# Designing a minibinder for a DUF1795 domain-containing protein

The target is a DUF1795 domain-containing protein from a candidate division Zixibacteria bacterium.

Target sequence: MEMKKSGISIAVPEGWEDQTIYTFKGPDDSGIQHNLIVQVDPELDTDDLFTYSQQRIQALKDSLPGFELLSETERKLKSGLMGYDAVFKWVPSEGKVIFQKQVYVISGGKAYCFTASFSKHTLKTIGCDVDAMIDSFSAG

Starting binder sequence: RKRLKIDLLGLFYDKENKKLDVYVLATNIDEDKEEELIESIRKEAKRIYSNIFDVEEDKIKVTVIPAKDSNQ

A model of the two together, with the target as the first chain:
């Protein structure tokens, strides 16, 4: 099923930036209400997906306590856009471990960053729904 | 120079206990204004998300994580 979150059109003047953050509310499971966050990075230093993704991952590695990269994978979305998946965990506080997936996509001179969070128990179950949502992304 | 970037890294709503954890990645914070900016981010996040989630402001914990671009 295609999900479009359109319904508005606004002419944006020069000097104004679109800072829209999309949040998709998912199921409650394992004490967590799952969600998917989509953010736009409108100013790129590079148009190379691998280079952009490595810079992003390095910033996370340098900033997040207890960070451990679990996997990284390049993939092709249904639209033909390329995505770069990073799955990692980190420890925001004692006794709490957060598992996250970020997917980076470059299109039209912008980067789109998808962020989903999981418990260790939902990464592979609810993660499949998230993968399908991201796979269906197009920008245009 | 380098722009301040504010990225929402995560929203973790605990529905059973009516708590919300907000994680923000803040890139290129001016060191001289760091404390002031972090507090401003906390206040604004609490105001915004108490209107979106079923959660009181005093049950919202905001963690601002500073980051730097590679080239200082």
């Amino acid at each position: 099923m295609e999900m479009k979150k359109s319904g508005i059109s606004i002419a944006v003047p020069e000097g104004w930036e679109d800072q829209t953050i999309y949040t998709f509310k998912g199921p409650d499971d394992s004490g967590i209400q799952h969600n998917l966050i989509v953010q736009v990075d409108p100013e790129l230093d590079t148009d190379d997906l691998f280079t952009y993704s490595q810079q992003r991952i390095q910033a996370l590695k340098d900033s997040l306590p207890g960070f451990e990269l679990l996997s990284e994978t390049e993939r092709k979305l249904k639209s033909g856009l390329m995505g770069y998946d990073a799955v990692f965990k980190w420890v925001p506080s004692e006794g709490k471990v957060i598992f996250q997936k970020q997917v980076y996509v470059i299109s039209g001179g912008k980067a789109y960053c998808f962020t989903a969070s999981f418990s260790k128990h939902t990464l592979k179950t609810i993660g499949c729904d998230v993968d399908a949502m991201i796979d269906s992304f197009s920008a245009g | 120079r380098k722009r301040l970037k504010i990225d929402l890294l995560g929203l973790f709503y605990d529905k059973e206990n009516k708590k919300l954890d907000v994680y923000v990645l803040a890139t290129n914070i001016d060191e001289d204004k760091e404390e002031e900016l972090i507090e401003s981010i906390r206040k604004e996040a609490k105001r915004i998300y108490s209107n979106i989630f079923d959660v009181e402001e005093d049950k919202i914990k905001v963690t601002v994580i500073p980051a730097k671009d590679s080239n200082q």

All structures and binding outcomes here are computational predictions, and none has been measured.

## Mutant 1: p.Arg3Tyr

Put simply, p.Arg3Tyr is predicted to leave the binder sticking about as tightly as the starting design, which remains the running best. Arg3, in a binder loop, forms a salt bridge with target Glu43. Neutral tyrosine cannot keep that pairing, though its placement is uncertain.

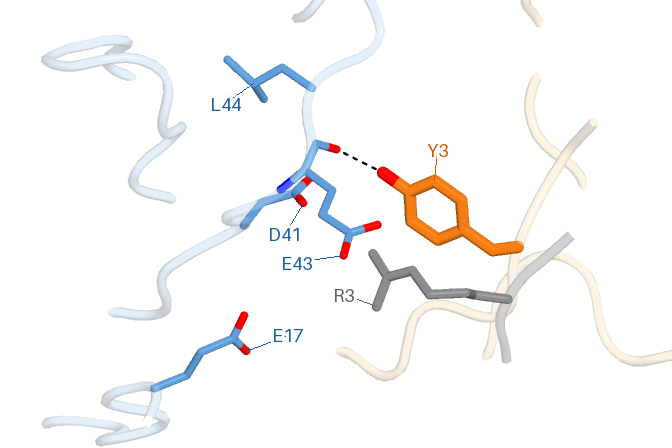
The p.Arg3Tyr swap near target Glu17, Asp41 and Glu43, with the old side chain gray, the new one orange and target residues blue. Only one of the repeated predictions is pictured each time, with dashes for its possible hydrogen bonds; the text follows the consensus of the predictions, so the two can differ.

## Mutant 2: p.Arg3Phe

For the p.Arg3Phe variant, the predicted strength of binding persists, and the running best stays. Phenylalanine only grazes target Glu43. Two uncharged replacements make little difference, suggesting that this salt bridge contributes little.

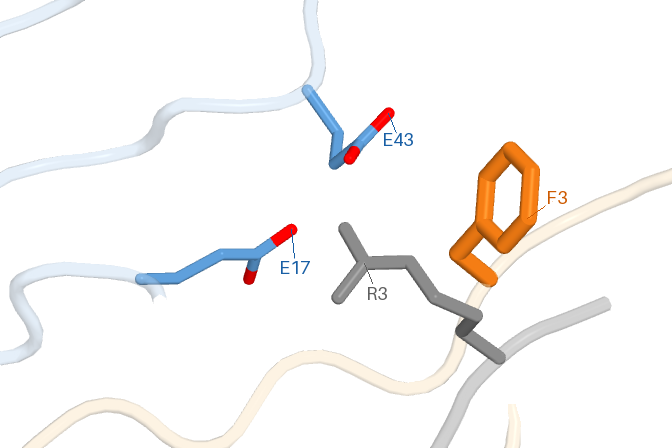
The p.Arg3Phe swap beside target Glu17 and Glu43.

## Mutant 3: p.Leu9Val and p.Phe53Leu

Here is the call for p.Leu9Val with p.Phe53Leu: predicted binding is down, and both are dropped. Leu9, on the binder's first strand, rests against target Leu64 and Trp90, while Phe53 in its helix just brushes target Gln33. Shorter valine may underfill the hydrophobic site, but neither replacement is reliably placed or tested alone.

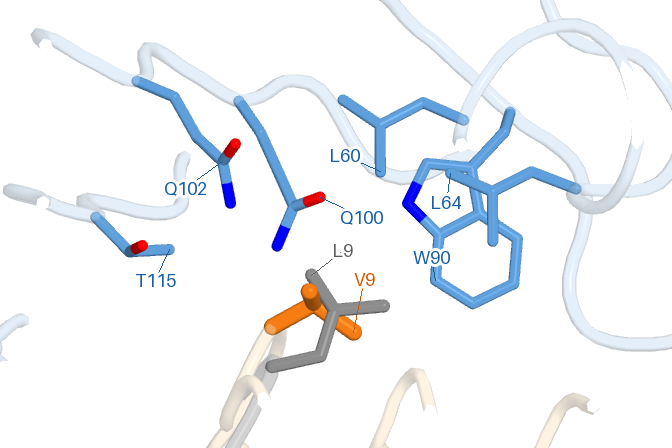
The p.Leu9Val swap among target Leu60, Leu64, Trp90 and Gln100.

## Mutant 4: p.Gly10Phe and p.Phe53His

In short, p.Gly10Phe with p.Phe53His is expected to leave the binder holding on much as before, so the running best stands. Gly10, on the binder's first strand, makes only glancing contact with target Ile37 and Gln100. A ring could fill space there, but the model cannot position it, or the new histidine, with confidence.

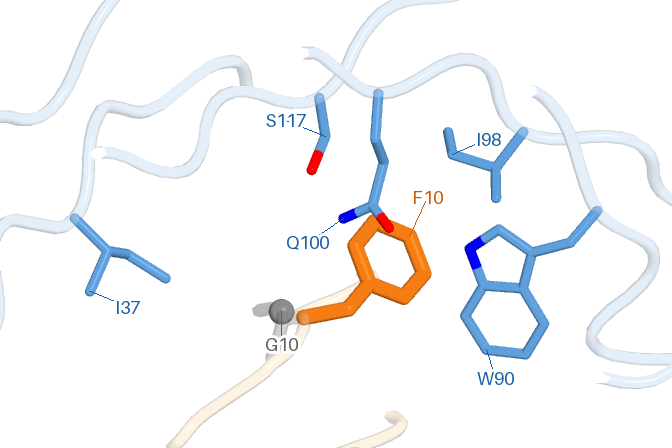
The p.Gly10Phe swap near target Ile37, Trp90, Ile98 and Gln100.

## Mutant 5: p.Asp7Leu and p.Asp21Glu

For the variant with p.Asp7Leu and p.Asp21Glu, the predicted strength of binding grows, and it becomes the running best. Position 7, on the binder's first strand, trades a salt bridge with target Arg56 for packing against target Gln39 and Cys113. On the second strand, Glu21 keeps the aspartate's salt bridge with target Lys96.

Binder Ile6 also gains a backbone hydrogen bond to target Gln39, while binder Tyr23 leaves target Ile98. Burying leucine may help seat the strand, although the two swaps cannot be credited separately.

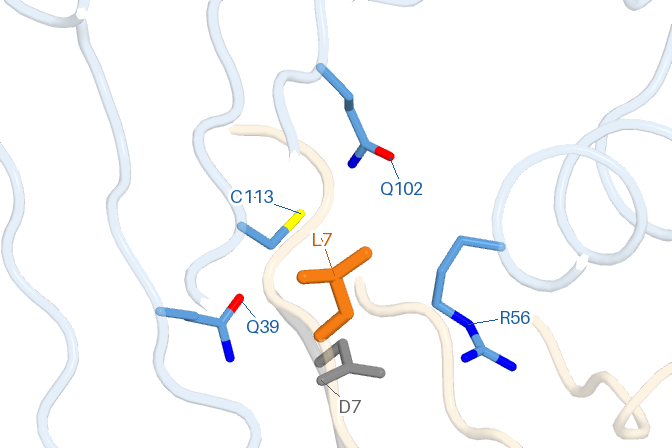
The p.Asp7Leu swap among target Gln39, Arg56, Gln102 and Cys113.

## Mutant 6: p.Lys2Leu and p.Leu9Ile

The call for p.Lys2Leu with p.Leu9Ile is that predicted binding is flat, so mutant 5 stays the running best. Binder loop position 2 loses its faint contact with target Asp45. Ile9 keeps a backbone hydrogen bond to target Gln100 but leans on target Ile37 instead of Leu64 and Trp90. The binder shifts and its Leu8 now reaches target Leu64, so gains may offset losses.

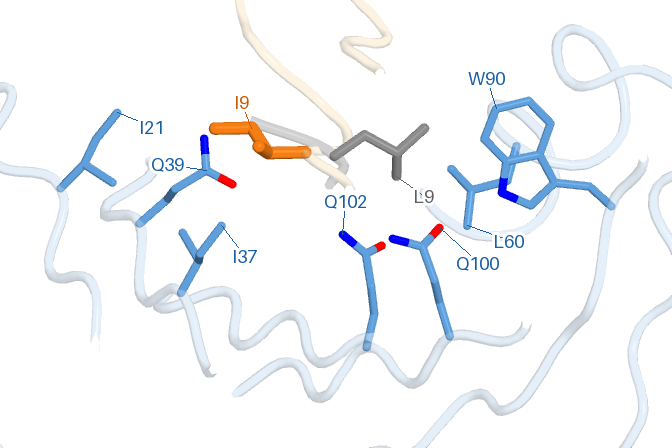
The p.Leu9Ile swap near target Ile37, Trp90 and Gln100.

## Mutant 7: p.Lys5Val and p.Leu7Val

Put simply, p.Lys5Val with p.Leu7Val is predicted to make the binder stick far less tightly, and both are discarded. Lys5, on the binder's first strand, pairs with target Asp41, while Leu7 contacts target Gln39 and Cys113. Valine removes the charge at one site and shortens the reach at the other. Either could matter, and both placements are uncertain.

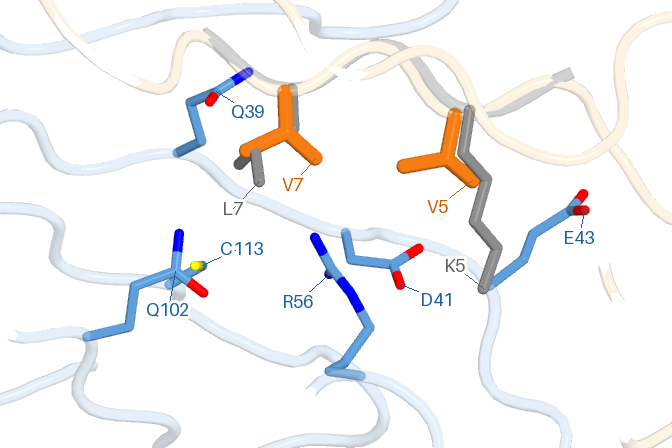
The p.Lys5Val and p.Leu7Val swaps near target Gln39, Asp41, Arg56 and Cys113.

## Mutant 8: p.Lys15Arg and p.Tyr49His

For the variant with p.Lys15Arg and p.Tyr49His, the predicted strength of binding shrinks, so neither is kept. In the running best, binder loop residue Lys15 scarcely meets target Asp28, and helix residue Tyr49 has no consistent target contact. Neither replacement has a dependable position, leaving the decline unexplained.

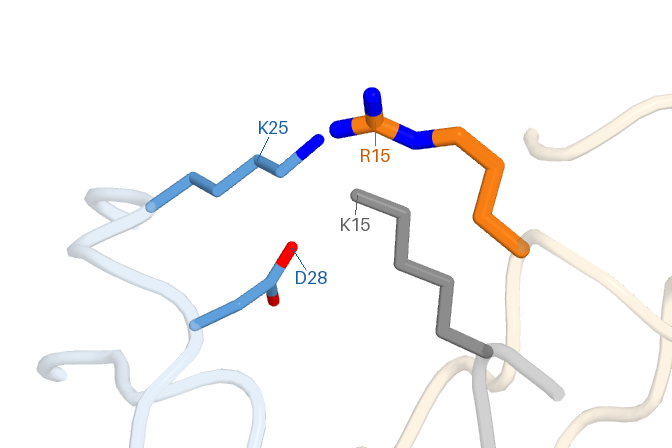
The p.Lys15Arg swap near target Lys25 and Asp28.

## Mutant 9: p.Leu8Ile

Here is the call for p.Leu8Ile: predicted binding is sharply up, making this the running best. Like leucine, binder Ile8 lies against target Ile37 and forms a backbone hydrogen bond to target Gln39. The gains appear elsewhere: binder Leu11 settles against target Asn35, and binder Ile52 makes a backbone hydrogen bond to target Lys25. Isoleucine branches next to the backbone and favors strand geometry, so it may steady the binder's first strand.

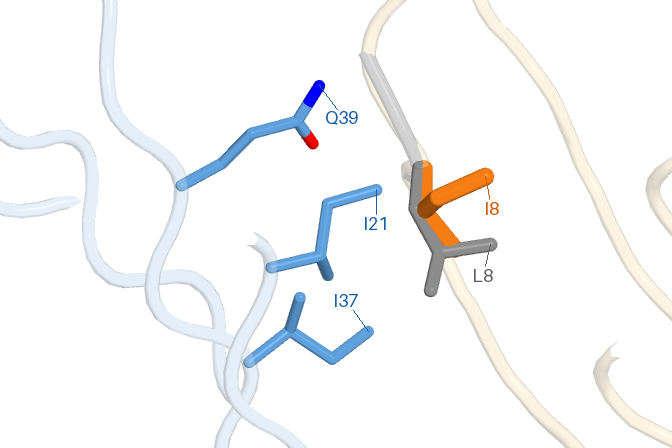
The p.Leu8Ile swap beside target Ile21, Ile37 and Gln39.

## Mutant 10: p.Lys5Glu and p.Leu11Glu

In short, p.Lys5Glu with p.Leu11Glu is expected to loosen the binder's grip greatly, and mutant 9 remains the running best. Binder Lys5 attracts target Asp41 while sitting near positive target Arg56. Glutamate reverses this, pairing with Arg56 but facing a like charge in Asp41.

Farther along the strand, Glu11 adds hydrogen bonds to target Thr23 and Asn35, but brings a charge against hydrophobic target Ile37, which may be costly. Salt bridges from binder Lys15 to target Asp28 and binder Asp69 to target Arg56 also disappear.

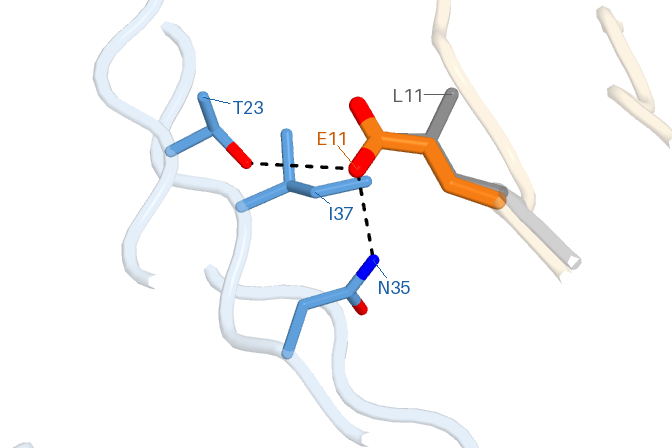
The p.Leu11Glu swap beside target Thr23, Asn35 and Ile37.

## Mutant 11: p.Ile29Leu and p.Ser70Leu

For the variant with p.Ile29Leu and p.Ser70Leu, the predicted strength of binding holds steady, and neither swap is retained. Both sit in binder loops with no lasting target contact beforehand. Leu29 still has none and Leu70 merely skims target Asp62, so they probably bury little new surface.

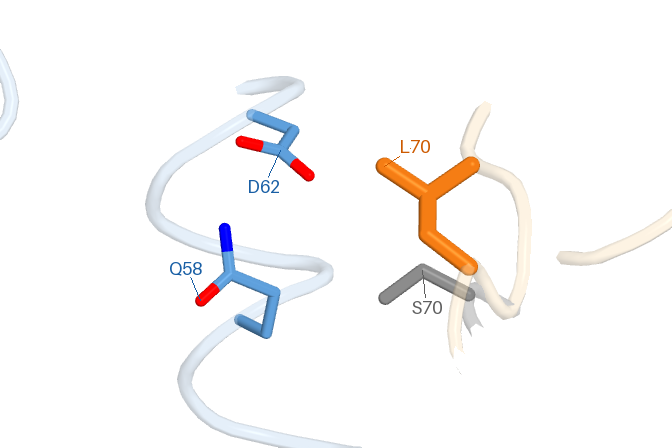
The p.Ser70Leu swap near target Gln58 and Asp62.

## Mutant 12: p.Leu11Phe

The call for p.Leu11Phe is that predicted binding is steeply down, so leucine stays. Binder Phe11 still contacts target Asn35 and Ile37, but the backbone hydrogen bond to Asn35 is gone, as is the one from binder Ile52 to target Lys25. The bulkier ring may hold the strand away from its partner.

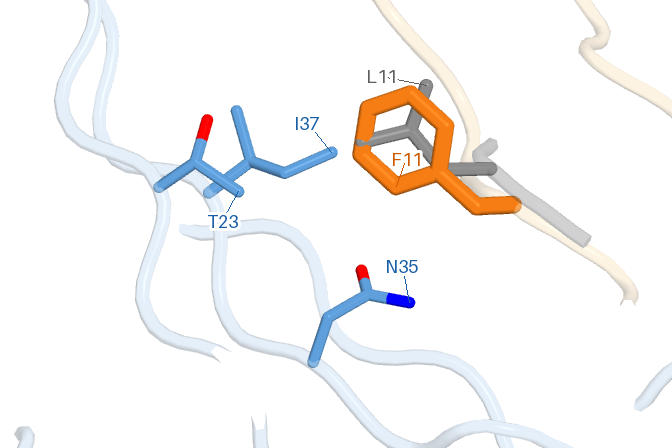
The p.Leu11Phe swap beside target Thr23, Asn35 and Ile37.

## Mutant 13: p.Gly10Val and p.Ile52Val

Put simply, p.Gly10Val with p.Ile52Val is predicted to make the binder stick more tightly, and this becomes the running best. Where glycine hardly reached the target, binder Val10 nestles against target Ile98, though binder Phe12 loses contact with target Ser117. In the binder's helix, Val52 preserves the backbone hydrogen bond to target Lys25. Valine at position 10 plausibly fills a gap and stiffens the strand, but is not tested alone.

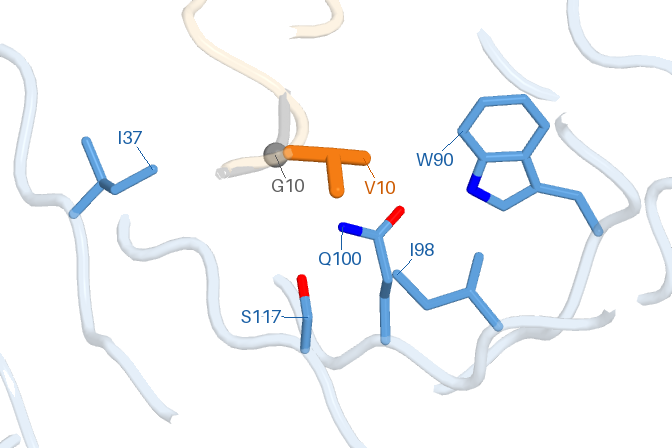
The p.Gly10Val swap among target Ile37, Trp90, Ile98 and Gln100.

## Mutant 14: p.Ile6Thr

For the p.Ile6Thr variant, the predicted strength of binding shrinks greatly, and mutant 13 remains the running best. Binder Thr6 keeps the backbone hydrogen bond to target Gln39, while distant binder Asp69 loses its salt bridge with target Arg56. The local contacts offer no explanation; perhaps the hydrophobic isoleucine supports the binder's own fold.

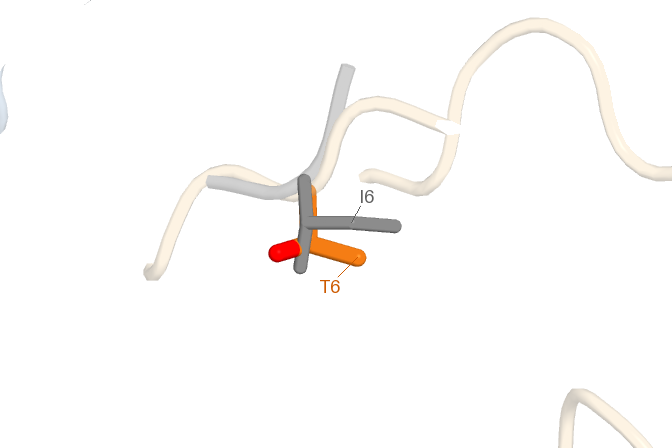
The p.Ile6Thr swap, with no target residue close enough to draw.

## Mutant 15: p.Lys15His and p.Ala67Ile

Here is the call for p.Lys15His with p.Ala67Ile: predicted binding is far down, and both are dropped. Binder Lys15 forms a salt bridge with target Asp28 in the running best, which histidine replaces with a hydrogen bond and packing. On the binder's third strand, Ile67 presses against target Ala59 and Ser63, which alanine only grazed. Binder Val52 loses its bond to target Lys25, and binder Ile65 leaves target Ser63. Lost charge, added bulk or both may be responsible.

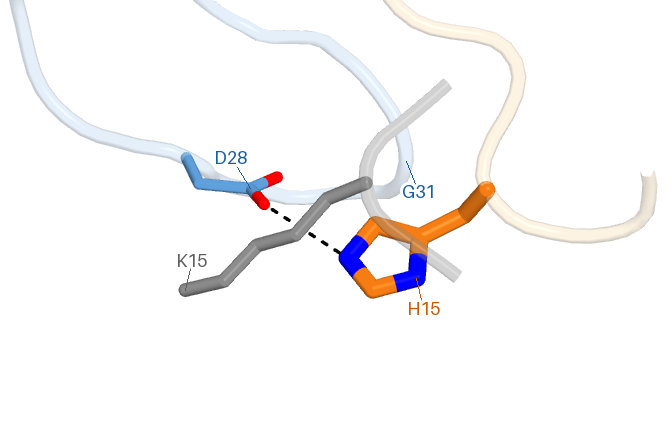
The p.Lys15His swap near target Asp28 and Gly31, with the old binder overlaid on the new pose.

## Mutant 16: p.Lys5Arg

In short, p.Lys5Arg is expected to make the binder hold on much less tightly, so lysine stays. Binder Arg5 keeps the salt bridge with target Asp41 and remains near target Arg56, but lacks lysine's packing against both. Binder Leu7 leaves target Cys113, and binder Asp69 no longer pairs with Arg56. Together with the valine and glutamate mutants, this suggests that the site needs lysine's slender shape as well as its charge.

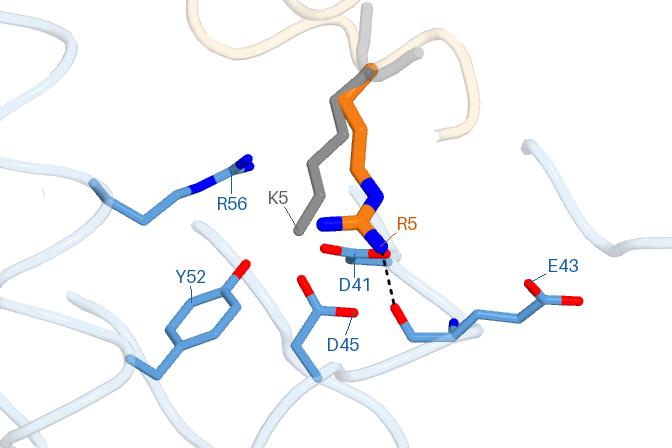
The p.Lys5Arg swap near target Asp41, Glu43 and Arg56.

## Mutant 17: p.Ile65Val

For the p.Ile65Val variant, the predicted strength of binding falls steeply, and the swap is set aside. Ile65, on the binder's third strand, contacts target Ser63, Leu64 and Trp90; valine reaches only Ser63. The binder shifts, its Ile8 leaving target Ile37 and its Leu9 leaving target Leu64. One carbon less seems enough to unsettle this hydrophobic cluster.

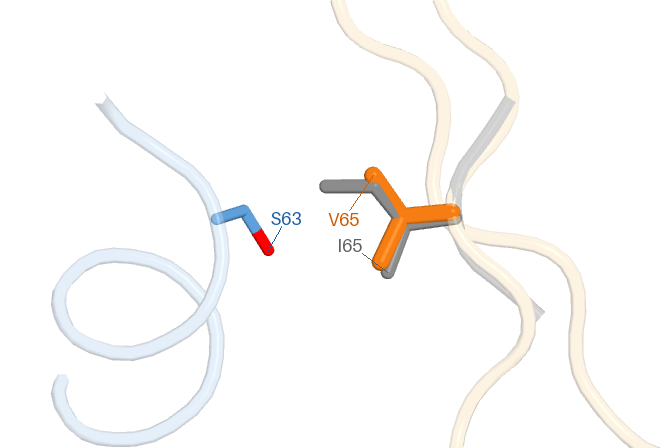
The p.Ile65Val swap beside target Ser63, with the old binder overlaid on the new pose.

## Mutant 18: p.Leu25Ile

The call for p.Leu25Ile is that predicted binding is sharply down, so the running best stands. Leu25, on the binder's second strand, lightly touches target Leu60, Ser63 and Leu64, whereas isoleucine makes no consistent contact. Binder Leu7 and Ile8 find their surroundings changed, losing target Cys113 and Ile37 respectively. The different branching may disturb the neighboring strand.

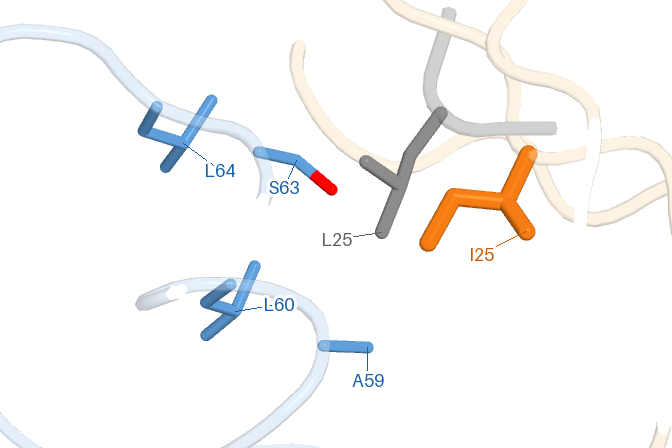
The p.Leu25Ile swap near target Leu60, Ser63 and Leu64.

## Mutant 19: p.Leu25Phe

Put simply, p.Leu25Phe is predicted to make the binder stick far less tightly, and leucine is retained. Binder Phe25 makes fuller contact with target Ala59, Leu60 and Ser63, yet binder Leu7 loses target Gln39 and binder Leu11 loses its packing against target Asn35. Both replacements at position 25 disturb first-strand contacts, suggesting that fit matters more here than contact area.

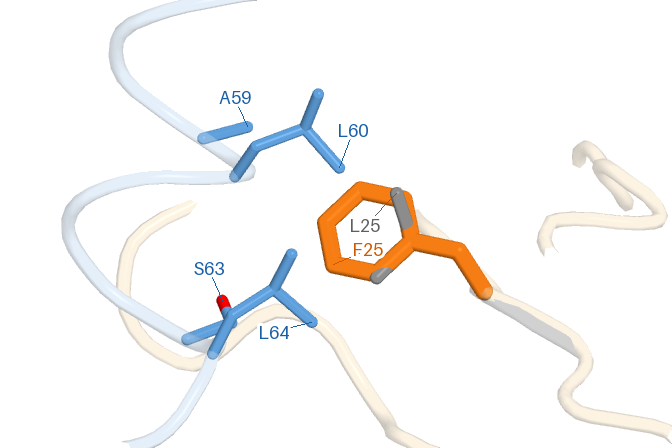
The p.Leu25Phe swap against target Ala59, Leu60 and Ser63.

## What this target wants from a binder

The overall best is mutant 13, carrying p.Asp7Leu, p.Leu8Ile, p.Gly10Val, p.Asp21Glu and p.Ile52Val. It is predicted to bind far better than the starting design, with a confidently modelled interface.

Final binder sequence: RKRLKILILVLFYDKENKKLEVYVLATNIDEDKEEELIESIRKEAKRIYSNVFDVEEDKIKVTVIPAKDSNQ

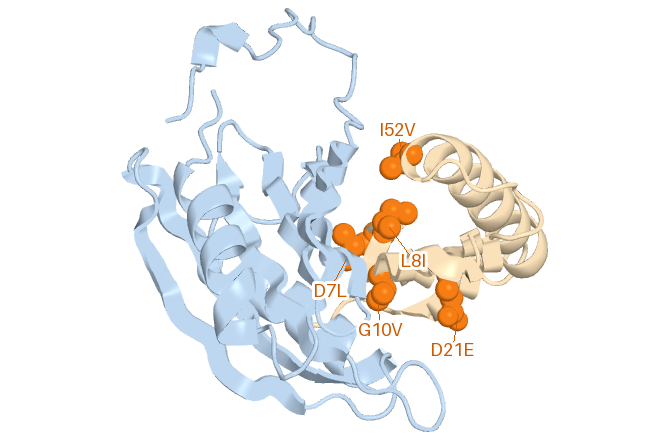
The final complex, with the target pale blue, the binder pale orange and side chains that differ from the start as orange spheres.

The predictions favor a binder strand anchored by backbone hydrogen bonds to target Asn35, Gln39 and Gln100, and lined with medium-sized hydrophobic side chains. Binder Leu7 meets target Cys113, Ile8 and Leu11 meet target Ile37, and Val10 meets target Ile98. Binder Leu9 and Ile65 cover target Leu64 and Trp90. Of the retained swaps, only p.Leu8Ile shows its benefit in isolation.

The predictions also favor lysine at binder position 5, opposite target Asp41, and, less certainly, at position 15, opposite target Asp28. Binder Ile6 and Leu25 are worth keeping despite little side-chain contact with the target, whereas position 3 tolerates aromatic residues. The changes to avoid are threonine at 6, a ring or probably a charge at 11, a different shape at 25 and a shorter side chain at 65.